Q: The target is a TonB-dependent receptor plug domain-containing protein from a Gemmatimonadales bacterium: MRVRAQLAMLAGLLVLSACAASSQAGGPARDRNRITAAEMEAVNARTAMDAVRRLRSSWLRGVGGARPVVYVDNIRMGGLEVLERMAVEDISELRFMSGPDATTRYGTGHMGGAILVSTKR

The starting binder is a nanobody: QVQLVESVGGLVQPGDSLRLSCAASGPTSSILATAWFRQVPGKEREFVSHINAIGSTNYADSVEGRFTISRDSAKRTVYLQMNTLAPEDTAAYYCAASDYLPTRNLGPERFSSWGQGTLVTVSS

A model of the two together, with the target as the first chain:
Amino acid sequence: MRVRAQLAMLAGLLVLSACAASSQAGGPARDRNRITAAEMEAVNARTAMDAVRRLRSSWLRGVGGARPVVYVDNIRMGGLEVLERMAVEDISELRFMSGPDATTRYGTGHMGGAILVSTKR
Amino acid sequence: QVQLVESVGGLVQPGDSLRLSCAASGPTSSILATAWFRQVPGKEREFVSHINAIGSTNYADSVEGRFTISRDSAKRTVYLQMNTLAPEDTAAYYCAASDYLPTRNLGPERFSSWGQGTLVTVSS
């Protein structure tokens, strides 16, 4: 009877070792300029701003005091405050565009870049 | 706090049209969506339509093609044009405002400001 109990303890240790080897990463090194809906769900983000703060806080840094301009489905919404008012369940992805790229696409006033919100259909 | 006032509803015949308005006052810059809900006594409020700050509109299946939501930003007013009215459209109609930017139907819990409601009766 006691030999059975010790074998169960050894089997338990082997299972723990296998579980430790299977731990998942915090996500692969993906496109630094993209947040997917799956990534937002994985961190339990509630708003778009919450998602950016947790996953890509560098997007919020800005350049020379200029902050990113926010676009929702290609509509200019203005500053970052709108991200606090967008629930992640309505969002399919977030993208960041650098100041130079945003200036090429949208013109002047984008030195801090742009955050592009795509909504779910 | 945002205040919403609906227009007077009415008694109409089947097939008629009626236009409701919802005038907003107070800190209306916080409004990112305006919606219409309706309620038949003894039932839960039912989503009818919304329009959001980026101009996206959505409709319940039961009214799509018959009802149209629109906005006059200068008057801070949202309209619901109700065409081809039927007895099943009889309800109290409420406008509601949200500080969230929805792209799909939202339940009443996401709306923080509500009008008093207006009765629309379609005789049978």

Where do they meet?

A: Numbering runs sequentially along each chain. The binder's Ile54, in CDR2, rests on the target's Val72, Ile75 and Met77. Leu32 in CDR1 and Asp99, Tyr100 and Leu101 in CDR3 gather around the target's Arg85. Further along CDR3, Arg104 and Arg110 pair with the target's Asp90 and Glu89. All structures and binding effects here are computed, not measured.

Q: Each trial mutates the parent, the best design so far. Suppose Thr103Ala is present. Is predicted binding poorer?

A: Yes, poorer. This CDR3 threonine lies against the target's Thr119, and alanine probably leaves too little to fill that space. The variant has no reliable placement.

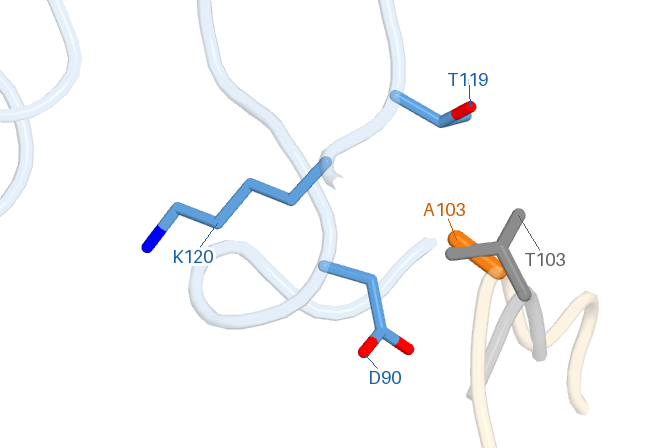
Thr103Ala near the target's Asp90, Thr119 and Lys120, with the old side chain gray, the new one orange and target residues blue. Only one of the repeated predictions is pictured each time, with dashes for its possible hydrogen bonds; the discussion ignores those that don't recur across predictions.

Q: Is the Ser29Tyr variant a weaker or stronger partner?

A: Weaker, by prediction. Ser29, in CDR1, has no lasting target contact, and the tyrosine variant cannot be placed with confidence, so contacts do not explain the loss.

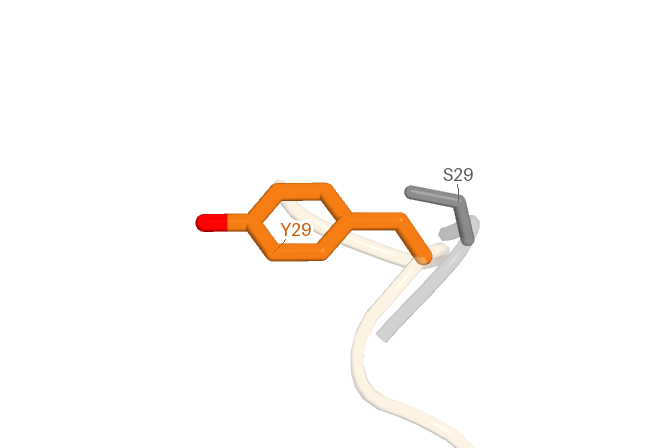
Ser29Tyr, with no target residue near enough to draw.

Q: How should Tyr100Gly with Arg110Leu rank against the parent?

A: Below it in predicted binding, with no dependable pose. The pair removes a ring lying on the target's Arg85 and Ala87 and a salt bridge to Glu89. Either loss could be responsible.

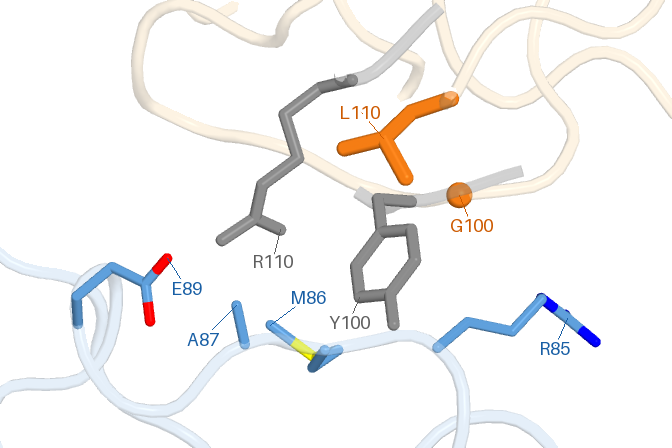
Tyr100Gly and Arg110Leu beside the target's Arg85, Ala87 and Glu89.

Q: Briefly: Leu101Ile with Pro102Arg, and binding?

A: A predicted improvement. Ile101 keeps leucine's backbone hydrogen bond to the target's Arg85 and its packing on Met86, but leaves Val72. Where proline only grazes the target's Asp90, Arg102 forms salt bridges with both Glu89 and Asp90, and the binder's Arg104 now leans on Lys120. Opposite charges may help, though neither mutation can be credited alone. Both carry forward.

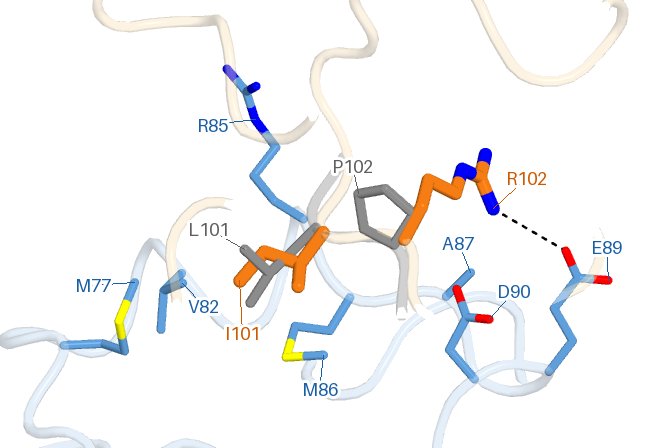
Leu101Ile and Pro102Arg near the target's Arg85, Met86, Glu89 and Asp90.

Q: Does Arg110Tyr make a better binder?

A: No, a worse one is predicted. Tyrosine cannot replace the salt bridge to the target's Glu89 and finds no stable contact. The binder's Arg102 loses its own bridge to Glu89 too.

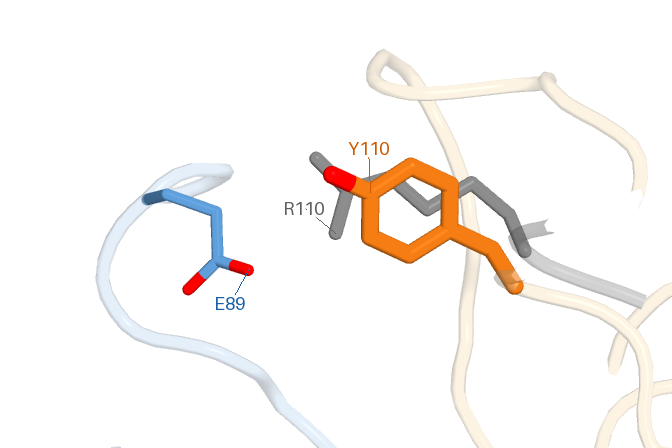
Arg110Tyr beside the target's Glu89.

Q: Suppose the next trial has Tyr100Phe. Does binding suffer?

A: No, it is predicted to improve. The ring still covers the target's Arg85, Met86 and Ala87, and now reaches Thr47. Shedding the polar hydroxyl may let it settle more snugly. Phe100 joins the parent.

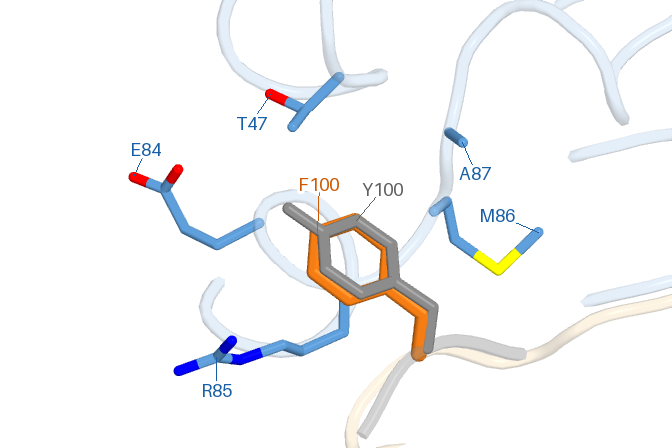
Tyr100Phe among the target's Thr47, Arg85, Met86 and Ala87.

Q: Is Arg102Met weaker or stronger?

A: Apparently neither, as modelled. Methionine gives up the bridges to the target's Glu89 and Asp90 and merely brushes Asp90. The binder's Arg110 picks up a bridge to Asp90, which may compensate. The parent keeps Arg102.

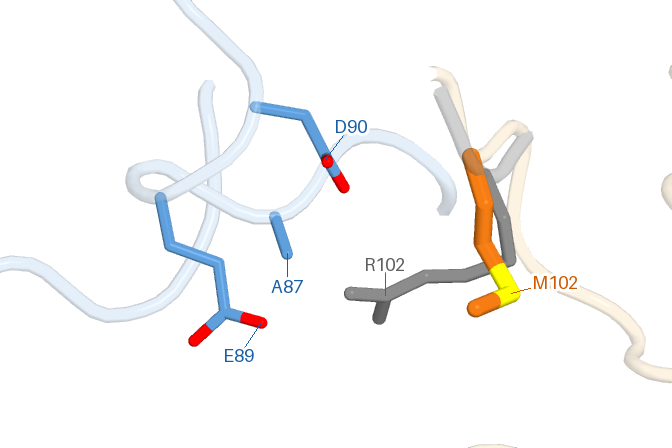
Arg102Met near the target's Ala87, Glu89 and Asp90.

Q: Where does Asp99Glu with Ile101Pro rank?

A: Far below the parent in predicted binding, without a trustworthy pose. Both positions hold the target's Arg85, Asp99 by a salt bridge and Ile101 through its backbone. Glutamate lengthens the acid, while proline removes a backbone NH. This trial cannot separate their effects.

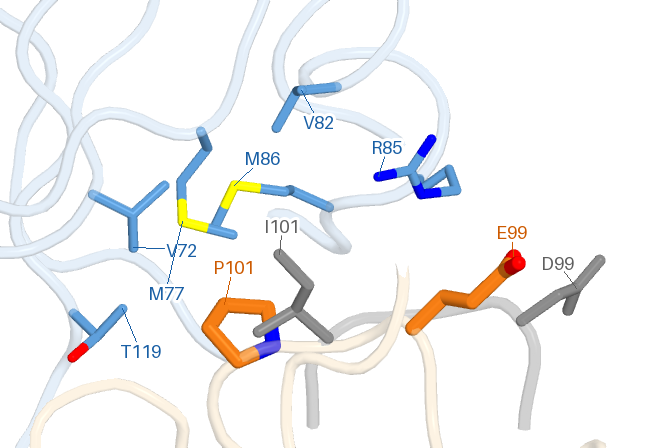
Asp99Glu and Ile101Pro near the target's Val82, Arg85 and Met86.

Q: What does Arg102Ile do to binding?

A: It greatly improves it, by prediction, and carries forward. Isoleucine loses both salt bridges and hardly touches the target's Asp90, but other binder residues gain. Thr103's backbone hydrogen-bonds to Asp90, while Arg110 packs on Glu89 and bridges to Asp90. Since methionine also removes the charge without this benefit, isoleucine's branched shape may be setting the loop in a more favorable position.

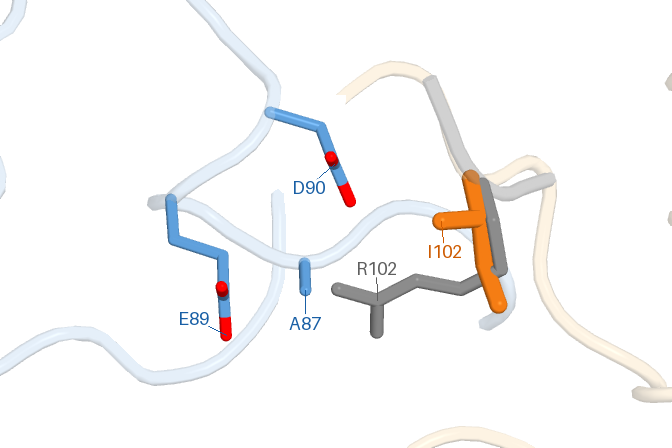
Arg102Ile near the target's Ala87, Glu89 and Asp90.

Q: Do Ile54Phe and Ile101Met together make a better binder?

A: No, a far worse one is expected. Phe54 keeps the target's Val72 and Ile75 but loses Asp73 and Met77. Met101 retains its contacts and adds Met77, and the binder's Ser30 gains a backbone hydrogen bond to Arg85. However, Asp99 loses its bridge to Arg85, and Thr103 loses hydrogen bonds to Asp90 and Lys120. One or both new side chains may shift the binder off these polar anchors.

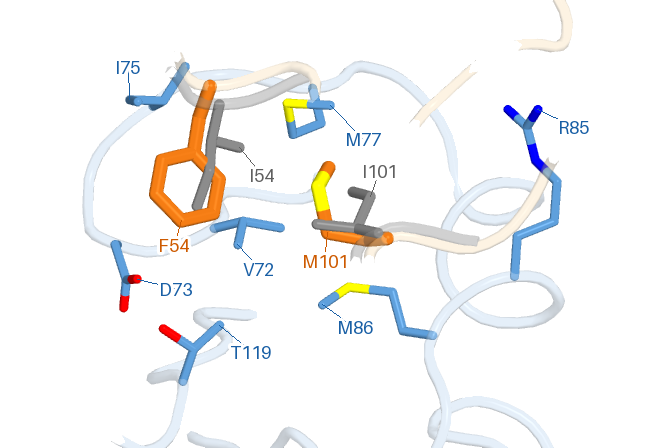
Ile54Phe and Ile101Met by the target's Val72, Ile75, Met77 and Met86.

Q: Suppose Phe100Tyr restores the hydroxyl. Is the binder poorer?

A: Yes, in the prediction. The ring stays on the target's Arg85, Met86 and Ala87 but loses Thr47, mirroring the earlier swap.

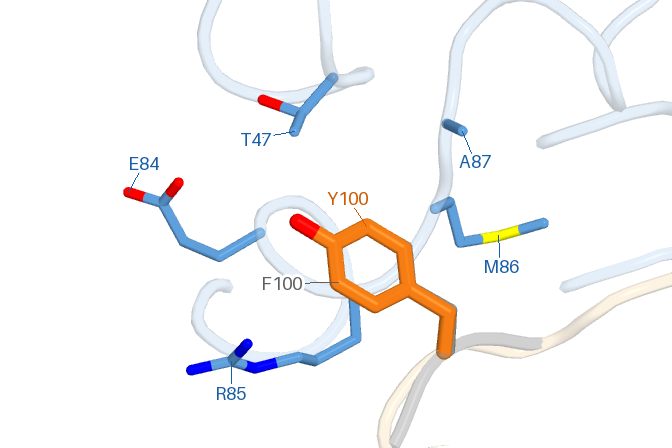
Phe100Tyr among the target's Thr47, Arg85, Met86 and Ala87.

Q: Is Phe100Asn a weaker or stronger partner?

A: Weaker, the modelling suggests. Of the ring's contacts, only the target's Arg85 remains. A small polar amide seems unable to cover Thr47, Met86 and Ala87.

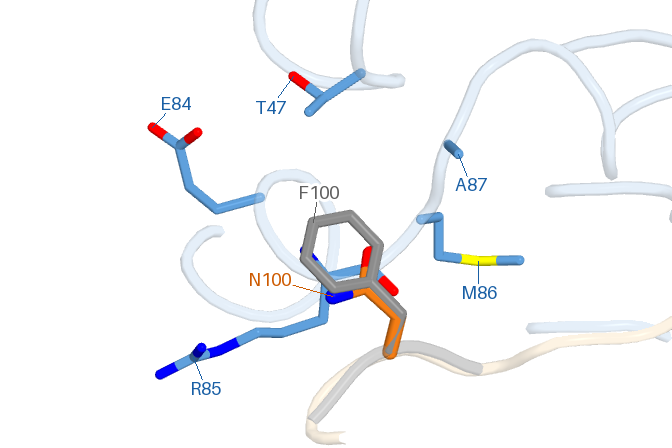
Phe100Asn near the target's Thr47, Arg85, Met86 and Ala87.

Q: How does Ile54Gly with Phe100Arg compare with the parent?

A: Its predicted binding ranks far lower, and its placement is uncertain. Glycine removes the side chain covering the target's Val72, Ile75 and Met77, while arginine replaces the ring with a positive charge near the target's Arg85. Both are plausible causes.

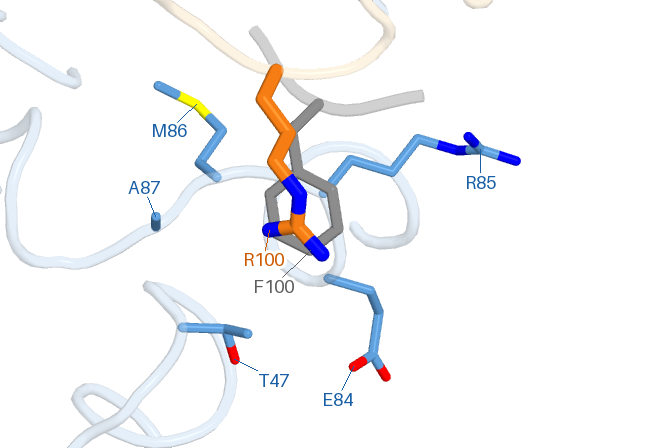
Phe100Arg near the target's Thr47, Arg85, Met86 and Ala87.

Q: Briefly: Thr103Ile and binding?

A: A predicted impairment. Isoleucine keeps the backbone hydrogen bond to the target's Asp90 and packs on Asp90, Thr119 and Arg121. It loses threonine's side-chain hydrogen bonds to Asp90 and the Lys120 backbone. Alanine also lacks the hydroxyl, so that group probably matters more than bulk.

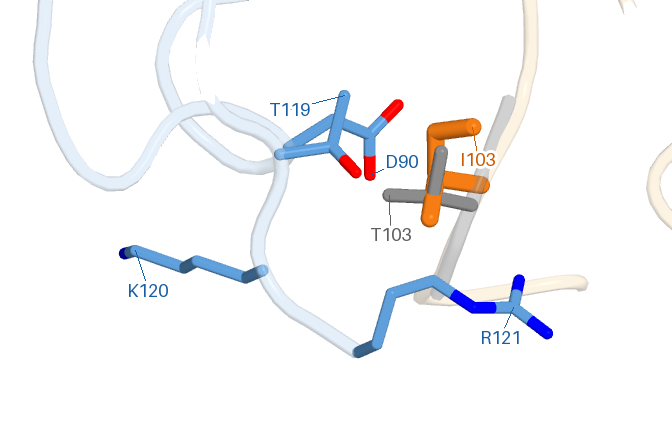
Thr103Ile among the target's Asp90, Thr119, Lys120 and Arg121.

Q: Does Ile101Val improve the binder?

A: No, predicted binding is worse. The backbone bond to the target's Arg85 and the packing on Met86 both persist, so the contacts leave this unexplained. The shorter side chain may fill the space less well.

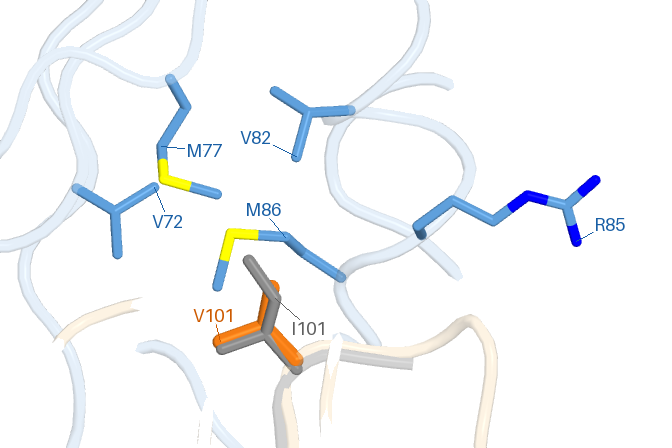
Ile101Val near the target's Val72, Met77, Arg85 and Met86.

Q: Suppose Arg110Ser is present. Is binding poorer?

A: Yes, much poorer by prediction. Arginine lies against the target's Glu89 and bridges to both Glu89 and Asp90, whereas short, neutral serine holds neither. The binder's Thr103 also loses its bond to the Lys120 backbone. As tyrosine fares worse here too, a long, positive side chain seems important.

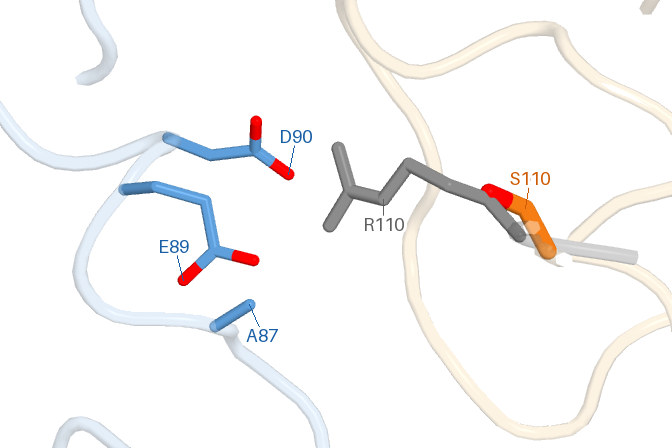
Arg110Ser near the target's Ala87, Glu89 and Asp90.

Q: Is Ile101Pro alone weaker or stronger?

A: Far weaker, as computed, with no convincing pose. Proline lacks the NH and restricts the backbone, which probably disrupts the hydrogen bond to the target's Arg85 and the packing on Met86. It could therefore account for the earlier loss alongside Asp99Glu.

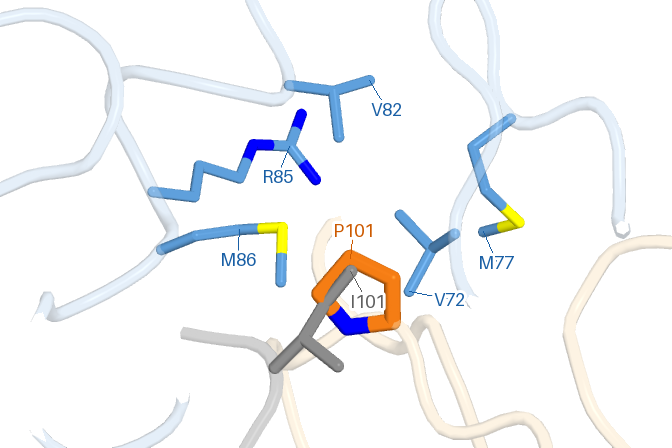
Ile101Pro near the target's Val72, Met77, Arg85 and Met86.

Q: Which design is best overall?

A: The one carrying Tyr100Phe, Leu101Ile and Pro102Ile relative to the start. It is predicted to bind far better, with a confidently modelled interface.

Its sequence is: QVQLVESVGGLVQPGDSLRLSCAASGPTSSILATAWFRQVPGKEREFVSHINAIGSTNYADSVEGRFTISRDSAKRTVYLQMNTLAPEDTAAYYCAASDFIITRNLGPERFSSWGQGTLVTVSS

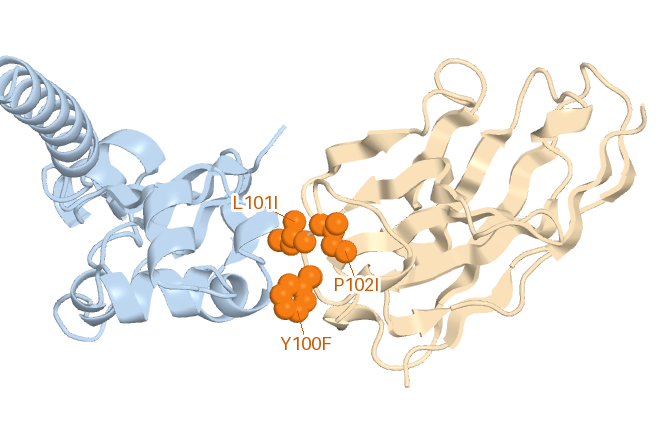
The final complex, with the target pale blue, the binder pale orange and side chains that differ from the start as orange spheres.

Q: What does this target want from a binder?

A: Around the target's Arg85 and Met86, the predictions favor a nonpolar ring at binder position 100 and isoleucine at 101, with its backbone free to hydrogen-bond. At the acidic Glu89 and Asp90, they favor arginine at 110 and threonine's hydroxyl at 103, with isoleucine at 102 apparently shaping the loop. Ile54 on the hydrophobic Val72, Ile75 and Met77 patch and Asp99 against Arg85 also carry the interface, though neither is mutated alone.

They disfavor polar replacements at 100, proline or valine at 101, losing the hydroxyl at 103 or the charge at 110, and tyrosine at 29.